The residue that gives this site its character is a histidine on a helix near the end of the target chain, with one face of the binder crowded around it. The target is the HEPN AbiU2-like domain-containing protein from Acetobacter, and the sequence shown may be only one domain of it. The binder is a nanobody, a single antibody domain that usually reaches its target through three variable loops, CDR1, CDR2 and CDR3. Nobody has measured binding here: the structures and the outcomes alike come out of a structure prediction model, and whether any of these designs really binds is unknown.

Target sequence: MTISEEEGAYANRYLLFVYCLDTLAQDAIEQCRILQYYNVAWELKNDSLIDGYNTLSTGEKYLTSDQKYLIKTLLQNIENIPDEIINATNTRENHLKTMNDPVWTPLRFEARKLLDILAMETQRVHRLLNMDP

Starting nanobody: QVQLQESGGGLVQAGGSLRLSCAASGSISSILFMGWYRQAPGKEREFVAAIYTNGLTYYADSVKGRFTISRDNAKNTVYLQMNSLKPEDTAVYYCAVVKKDNVLNPYWGQGTQVTVSS

The two are predicted to dock like this:
């Protein structure tokens, strides 16, 4: 069965968003290791918002109401991270200090919970990749 | 262009174990995940397991608790440890690499046969 362009666009954004969720769920040391070539907090916020809202906009008919609600809630909480944290000076020492800020703790919990709630959809999207383009 | 080299398939008795390996080379920057799919005769290819570059793993329900995916980042190599094998696991196992910039077009290996005898 050939995947539609619409579902293909969703699947692309969804898997990128799953990558963001897993990174959000990691502790500060691991987040800094994963994003070591970037401004860690800025990049994690920016990628999560881009891929998350694109997942919502393309995923209307693939996500349940509960899944959409939890995604939107997480994205709104990410938007509310204080600018002082996101725009900290881009040095490795500041990256770790920034990601150890308590603001990230509830976001880590939310991301872990969302990964669990999305587990069946993630498996379904992986199965789409074995279809002919 | 990504090149995939699979190994580790073979014939094994039910309850036995095998370890599959897949080494990726070529244009291997921007990998999102590496994984394993399988295809039994007369069936569609199905997802088995995936491991993302950040360490996140996923498994099909039929293999959870029996199969473990892992990777060696330095060698860009993914492994599938298959324990408690059943005749139903008999299939050609394909390695897949998915890149962030082209998620819908995986690179596929040639496949390695796994046969589980009773």
């Amino acid at each position: 069965m050939t995947i539609s362009e619409e579902e293909g666009a969703y699947a692309n954004r969804y898997l990128l968003f799953v990558y963001c969720l897993d990174t959000l769920a990691q502790d500060a040391i691991e987040q800094c290791r994963i994003l070591q070539y970037y401004n860690v907090a800025w990049e994690l916020k920016n990628d999560s918002l881009i891929d998350g809202y694109n997942t919502l906009s393309t995923g209307e008919k693939y996500l349940t109401s509960d899944q959409k609600y939890l995604i939107k809630t997480l994205l709104q909480n990410i938007e509310n991270i204080p600018d002082e944290i996101i725009n900290a000076t881009n040095t490795r020492e500041n990256h770790l200090k920034t990601m150890n800020d308590p603001v990230w703790t509830p976001l880590r919990f939310e991301a872990r919970k969302l990964l669990d709630i999305l587990a069946m959809e993630t498996q379904r999207v992986h199965r789409l990749l074995n279809m002919d383009p | 262009q990504v090149q995939l080299q699979e190994s580790g398939g073979g014939l094994v008795q039910a309850g036995g174990s095998l370890r599959l390996s897949c080494a990726a080379s070529g244009s291997i920057s921007s990998i999102l995940f590496m994984g394993w799919y399988r295809q039994a005769p007369g069936k569609e290819r199905e997802f088995v397991a995936a491991i993302y570059t950040n360490g996140l793993t996923y498994y099909a329900d039929s293999v959870k608790g029996r199969f473990t995916i892992s990777r060696d980042n330095a060698k860009n190599t993914v492994y599938l440890q298959m324990n408690s094998l059943k005749p139903e696991d008999t299939a050609v196992y394909y390695c897949a690499v998915v890149k962030k910039d082209n998620v819908l077009n995986p690179y596929w290996g040639q496949g390695t046969q796994v046969t589980v005898s009773s």

Residues are numbered sequentially along each chain as shown. The histidine is target His126. In the starting model, binder residues Phe33, Tyr37, Phe47, Tyr52 and Tyr58 all touch it. Beside it runs an early target helix that presents Gly8, Asn12, Leu15, Leu16, Val18, Tyr19 and Asp22. Binder Leu32 from CDR1 and Lys100, Val103 and Leu104 from CDR3 lie along that helix, while Asn54 and Leu56 from CDR2 reach its far end. Much of the surface is greasy, with polar groups at the edges. Each round below makes one change to the template, meaning the best design so far, and is judged against it.

The first round is K100I. Lys100 sits in CDR3, where its long side chain lies against target Leu16 and Tyr19. Our calculations indicate that K100I strongly disfavors complex formation with the target, so the template stays as it was. The model finds no dependable placement for the changed binder, and so offers no new contacts to read. Isoleucine is shorter than lysine and carries no charge, and either loss may matter. A greasy residue might have been expected to suit Leu16, however, and the old contacts do not explain why the predicted drop is so large.

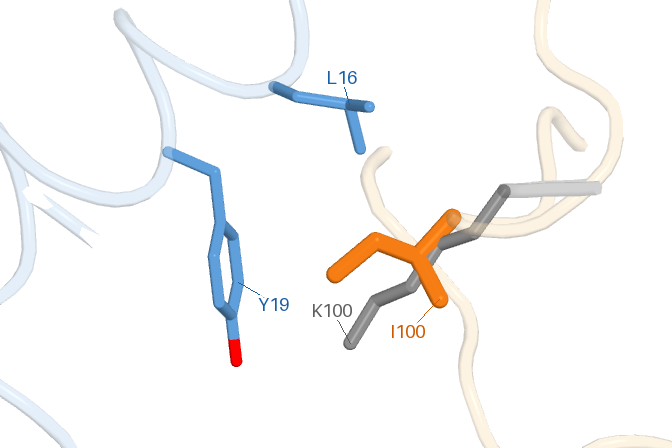
K100I in close-up, with the old side chain in gray, the new one in orange, and target residues Leu16 and Tyr19 in blue. These views use one predicted model apiece and draw its polar contacts as dashes; the description keeps to bonds found in a majority of the models.

The next round turns to CDR1 with L32Y. Leu32 rests on target Tyr19, one greasy side chain against an aromatic ring. Set against the template, L32Y is predicted to be much worse, and leucine is kept. No trustworthy interface emerges for the tyrosine version. Tyrosine is bulkier than leucine and adds a polar hydroxyl, so a likely reason is that this spot has no room, or no use, for one or both.

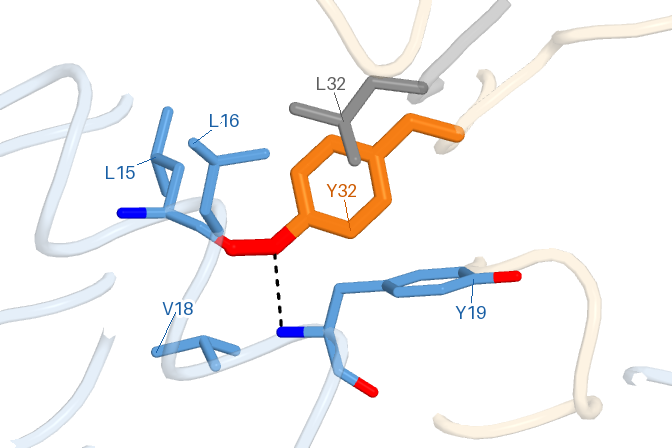
L32Y beside target residues Leu15, Leu16, Val18 and Tyr19.

The same position is then taken to the opposite extreme with L32G, which removes the side chain that covers target Tyr19. There is reason to expect that L32G makes binding to the target much weaker, and the template is unchanged. Again the model cannot settle the complex. Glycine has no side chain to bury against the tyrosine ring and also loosens the loop, so lost greasy contact is the probable cause.

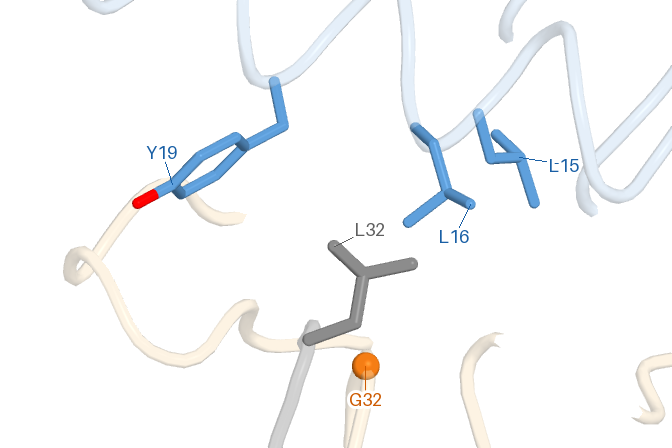
L32G beside target residues Leu15, Leu16 and Tyr19.

T53I moves to CDR2. Thr53 is a marginal residue in the template, grazing target Tyr19 and little else. Our calculations indicate that T53I disfavors complex formation with the target, a plain loss though not among the largest, and threonine stays. The predicted pose is too uncertain to show what the isoleucine touches. Isoleucine swaps a small polar group for a greasier, slightly larger one, which may sit poorly at this edge. With so little contact to begin with, that remains a tentative reading.

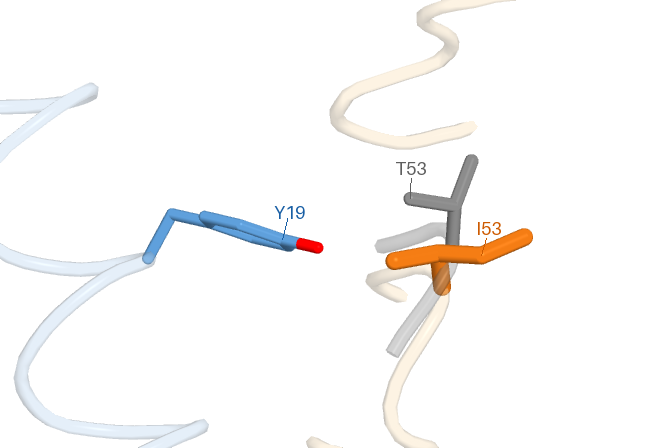
T53I beside target residue Tyr19.

L104N goes back to CDR3. Leu104 lies against target Gly8, near the start of the early helix, where the lack of a side chain on the glycine leaves the surface open. Compared with the template, L104N is predicted to be worse, and leucine is retained. The model gives no reliable contacts for the asparagine. Asparagine is polar where leucine is greasy, and a polar group buried without a partner usually costs binding, which is the likeliest explanation here.

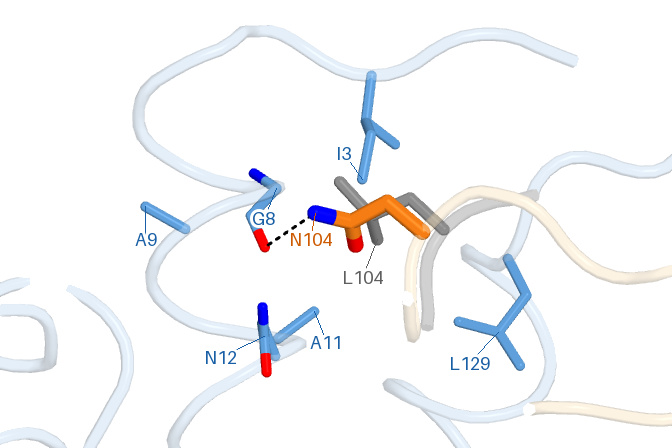
L104N beside target residues Ile3, Gly8, Ala9, Ala11, Asn12 and Leu129.

Y52T tests a residue that meets the central histidine directly. Tyr52, in CDR2, packs its ring on target His126 and also hydrogen-bonds to that residue's side chain. There is reason to expect that Y52T makes binding to the target much weaker, so the tyrosine remains in the template. The threonine version has no well-defined predicted interface. Threonine keeps a hydroxyl but is far shorter and has no ring, so it probably cannot replace both the packing and the hydrogen bond.

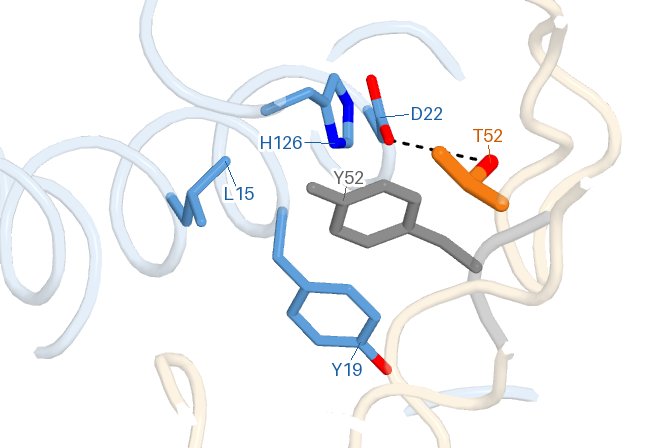
Y52T beside target residues Leu15, Tyr19, Asp22 and His126.

V103L is a subtle change, one greasy side chain for another. Val103, in CDR3, packs on target Asn12 and Leu15, in the middle of the early helix. Our calculations indicate that V103L strongly disfavors complex formation with the target, and valine is kept. The model does not commit to an arrangement for the leucine. Since the greasy character is preserved, the extra length is the natural suspect: the space facing Asn12 and Leu15 may be too tight for it.

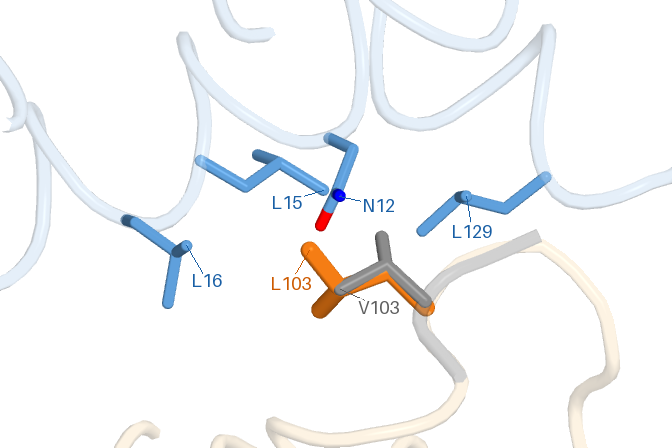
V103L beside target residues Asn12, Leu15, Leu16 and Leu129.

L32F returns to the CDR1 position that covers target Tyr19, this time with an aromatic side chain that lacks tyrosine's hydroxyl. Against the template, L32F is predicted to be much worse, and Leu32 stays. Here too the modelled complex is left unresolved. Phenylalanine is fully greasy, so polarity cannot be the whole story behind the tyrosine result. The shared feature is a large, flat ring, which seems not to fit where the smaller, branched leucine does.

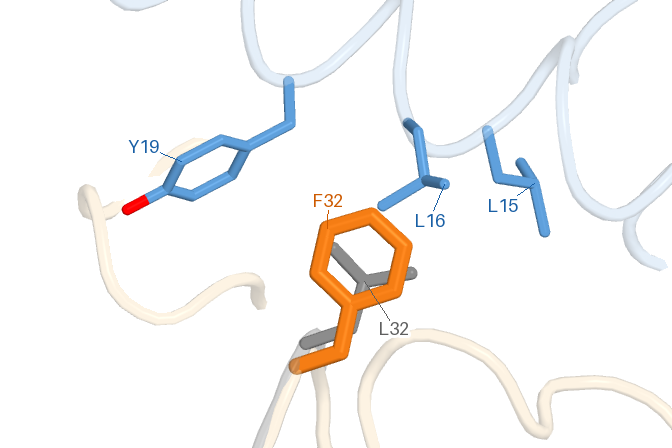
L32F beside target residues Leu15, Leu16 and Tyr19.

V103H puts a polar ring in place of the valine that packs on target Asn12 and Leu15. There is reason to expect that V103H makes binding to the target weaker, by a plain margin rather than a large one, and the template holds. No contacts can be assigned with confidence to the histidine. It is both larger and more polar than valine, and either property could count against it beside Leu15. Why it should be predicted to lose less than leucine does is not something the contacts explain.

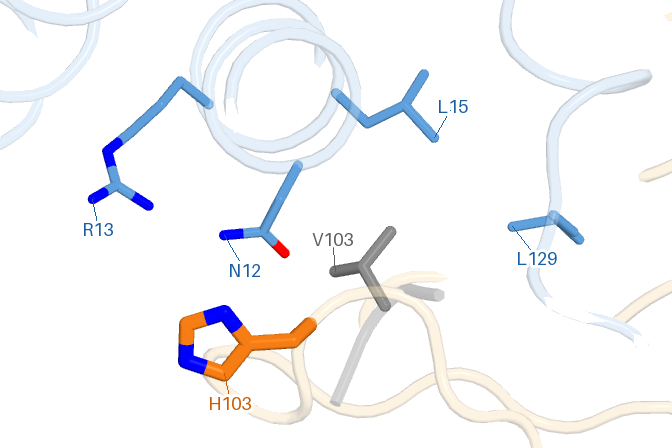
V103H beside target residues Asn12, Arg13, Leu15 and Leu129.

L104R asks whether a long, charged side chain can serve where leucine lies against target Gly8. Our calculations indicate that L104R disfavors complex formation with the target, and Leu104 is retained. The predicted position of the arginine is not dependable. Arginine brings a positive charge and considerable length. As with asparagine at this position, placing a strongly polar group on a greasy patch is the probable cost, although acidic Glu5 lies nearby and might have been expected to help.

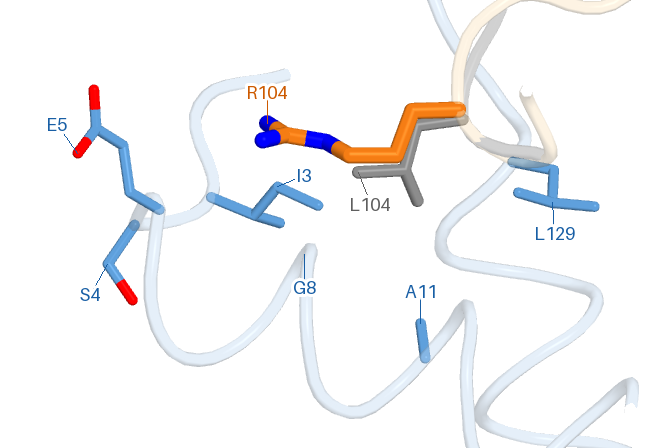
L104R beside target residues Ile3, Ser4, Glu5, Gly8, Ala11 and Leu129.

V103A trims the valine on target Asn12 and Leu15 down to a single methyl group. Next to the template, V103A is predicted to be much worse, and valine stays. The model again leaves the interface undefined. Alanine is greasy but small, so it likely leaves a gap against Leu15. Taken with the leucine result, this suggests that size matters at position 103 in both directions.

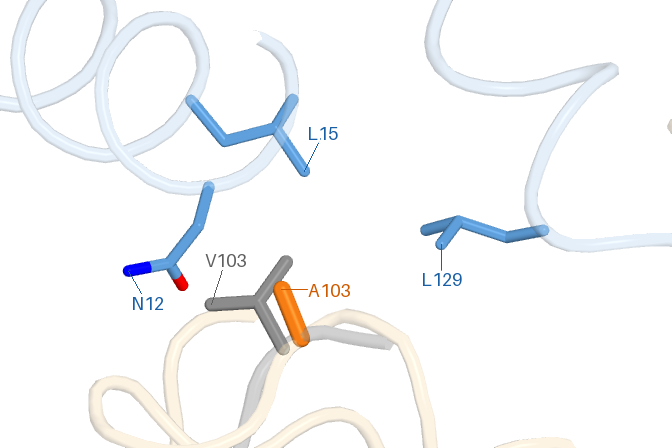
V103A beside target residues Asn12, Leu15 and Leu129.

N54Y changes a well-connected CDR2 residue. The side chain of Asn54 hydrogen-bonds to the backbone of target Tyr19 and to the side chains of Asp22 and Thr23, and it also packs on Tyr19, Asp22 and Ile34. There is reason to expect that N54Y makes binding to the target stronger, and N54Y is carried into the template. The new tyrosine hydrogen-bonds to the side chain of Tyr19 and packs on Tyr19, Asp22, Gln26 and Ile34. Nearby, binder Tyr52 gains contact with target Val18 as Tyr58 loses it, and Leu56 reaches Leu115. A broader aromatic surface may make up for the hydrogen bonds given up.

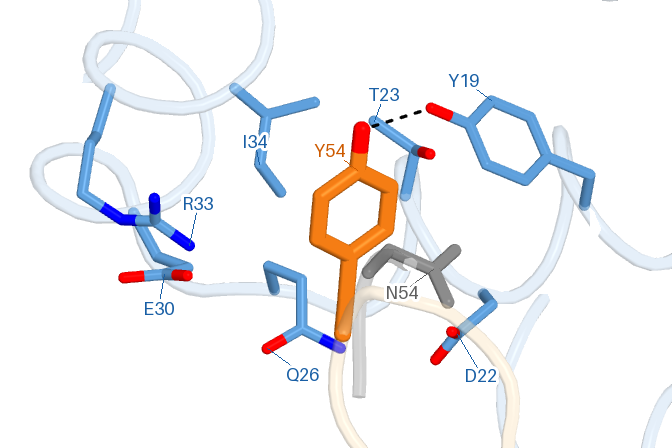
N54Y beside target residues Tyr19, Asp22, Thr23, Gln26, Glu30, Arg33 and Ile34.

Y58V works on this new template. Tyr58, at the end of CDR2, packs on target Ala119, Thr122 and His126. Our calculations indicate that Y58V strongly favors complex formation with the target, and valine joins the template. Val58 keeps its contact with Thr122 and His126, gives up Ala119 and meets Gln123. Around it, binder Tyr52 now packs on Tyr19, and binder Asp61 hydrogen-bonds to Gln123 through both its backbone and its side chain. The smaller side chain probably lets the binder sit closer here, so that neighbors can join in.

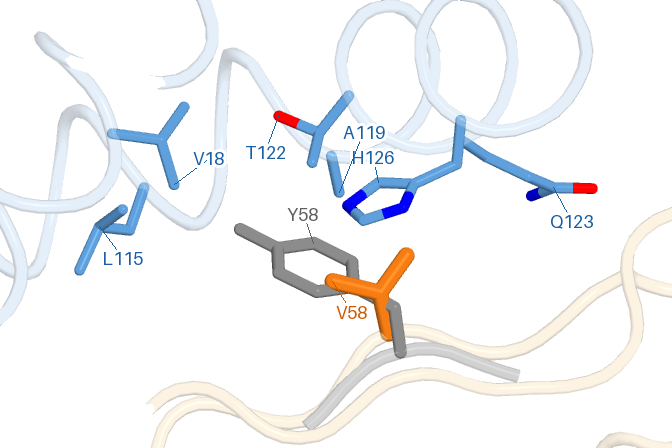
Y58V beside target residues Val18, Leu115, Ala119, Thr122, Gln123 and His126.

A50G alters a residue at the start of CDR2 whose small side chain only just meets target His126. Measured against the template, A50G is predicted to be much worse, and alanine is kept. Gly50 makes no lasting contact with the target. So slight a contact cannot account for so large a loss. Glycine is more flexible than alanine, and a less well-held loop is a possible cause, though an indirect one.

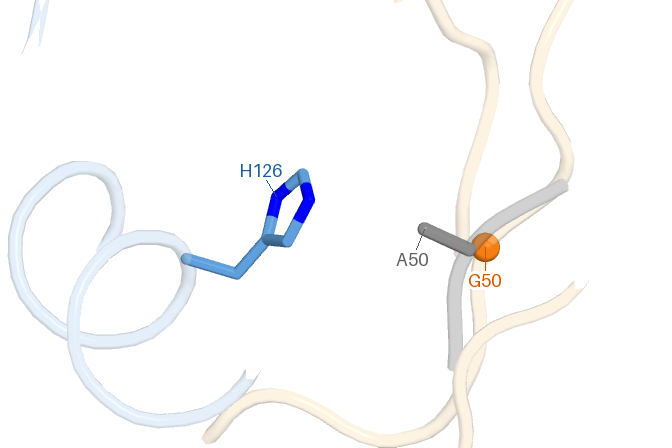
A50G beside target residue His126.

Y54A revisits the tyrosine brought in at position 54, which in the current template packs on target Tyr19 and Ile34. There is reason to expect that Y54A makes binding to the target stronger, and alanine enters the template. Ala54 hydrogen-bonds through its backbone to Asp22 and Gln26 and packs on both. Binder Gly55 and Leu56 also gain backbone hydrogen bonds to Asp22, and Thr53 now packs on Tyr19. With the bulky ring gone, the loop can probably come nearer to the helix and use its backbone.

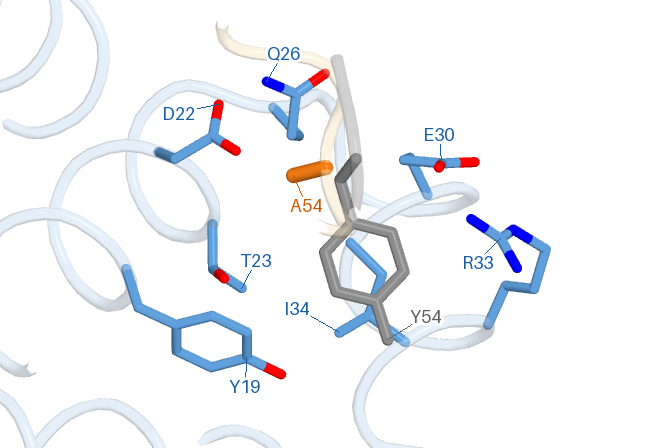
Y54A beside target residues Tyr19, Asp22, Thr23, Gln26, Glu30, Arg33 and Ile34.

Y59L concerns a residue whose link to the target is a backbone hydrogen bond to Gln123, with no side-chain contact. Our calculations indicate that Y59L is neutral toward complex formation with the target, so the template keeps its tyrosine. Leu59 makes the same backbone hydrogen bond. That fits the outcome, since the part that changes is not the part that touches the target.

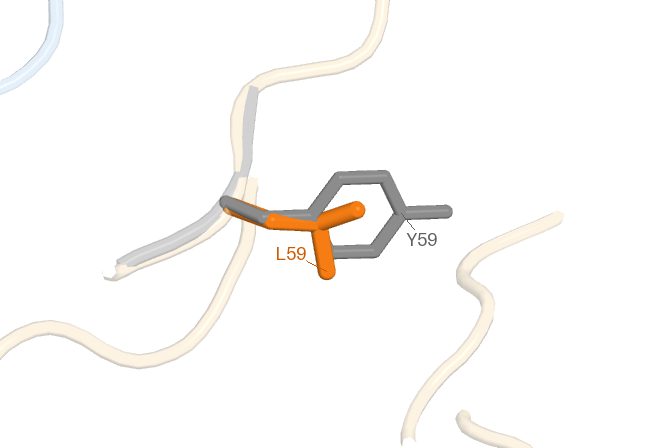
Y59L in close-up, where no target residue lies near enough to be drawn.

L104M tries another greasy side chain at the tip of CDR3, where Leu104 now packs on target Gly8 and Asn12. Level with the template is where the model puts L104M, and leucine stays. Met104 packs on Ala11, Asn12 and Leu129, giving up Gly8. Methionine is similar in size to leucine and also greasy, so one set of greasy contacts plausibly stands in for the other.

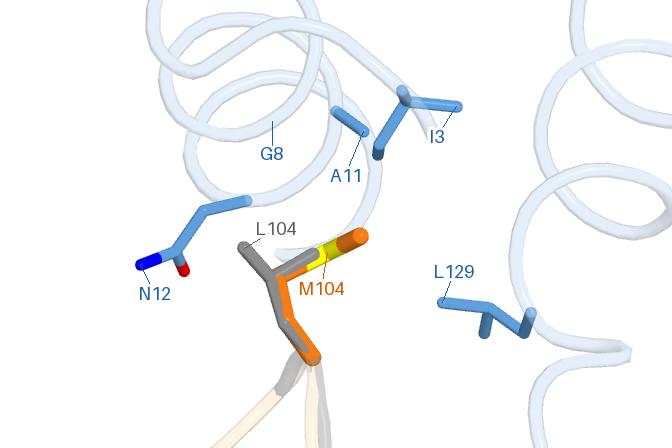
L104M beside target residues Ile3, Gly8, Ala11, Asn12 and Leu129.

The best design overall is therefore the template left by Y54A. It differs from the starting nanobody at two positions, with alanine at 54 and valine at 58, and its binding is predicted to be far better than the start's.

Best design: QVQLQESGGGLVQAGGSLRLSCAASGSISSILFMGWYRQAPGKEREFVAAIYTAGLTVYADSVKGRFTISRDNAKNTVYLQMNSLKPEDTAVYYCAVVKKDNVLNPYWGQGTQVTVSS

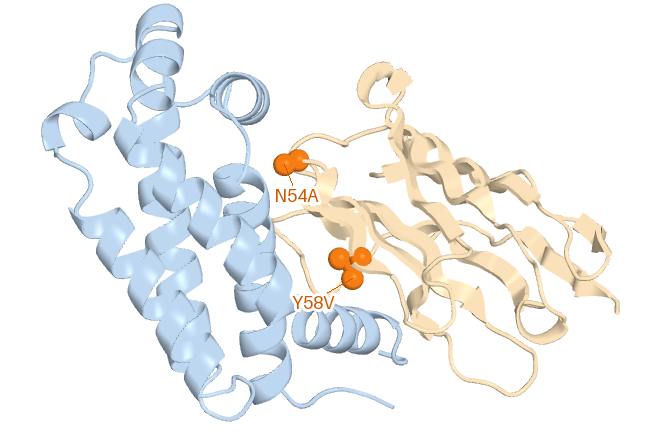
The whole final complex, with the target in pale blue, the binder in pale orange, and the side chains that differ from the start as orange spheres.

What the predictions favor for this target is a snug, mostly greasy fit along the early helix and around His126, finished by hydrogen bonds at the rim. Position 32 calls for leucine against Tyr19, as glycine and both aromatic residues are predicted to be much worse. Position 103 calls for valine against Asn12 and Leu15, since smaller, longer and polar replacements all lose. Position 104 is more forgiving: leucine and methionine come out level, while asparagine and arginine do not. Tyr52 should stay for its ring and its hydrogen bond to His126, and Lys100 for its place on Leu16 and Tyr19, though each rests on a single replacement.

In CDR2, compactness is favored. Valine at 58 gives the largest predicted gain, alongside new hydrogen bonds from Asp61 to Gln123. At 54, tyrosine is predicted to beat asparagine and alanine to beat tyrosine, but the second comparison was made with Val58 already present, and alanine was never tried directly in the starting design. Its advantage may depend on that neighbor. Ala50 and Thr53 are also best left alone, for reasons the contacts only partly show, whereas the side chain at 59 appears free to vary. The things to avoid are large rings at 32, any change of size at 103, polar or charged groups at 104, and extra bulk in CDR2 where the backbone could reach Asp22 and Gln26 itself.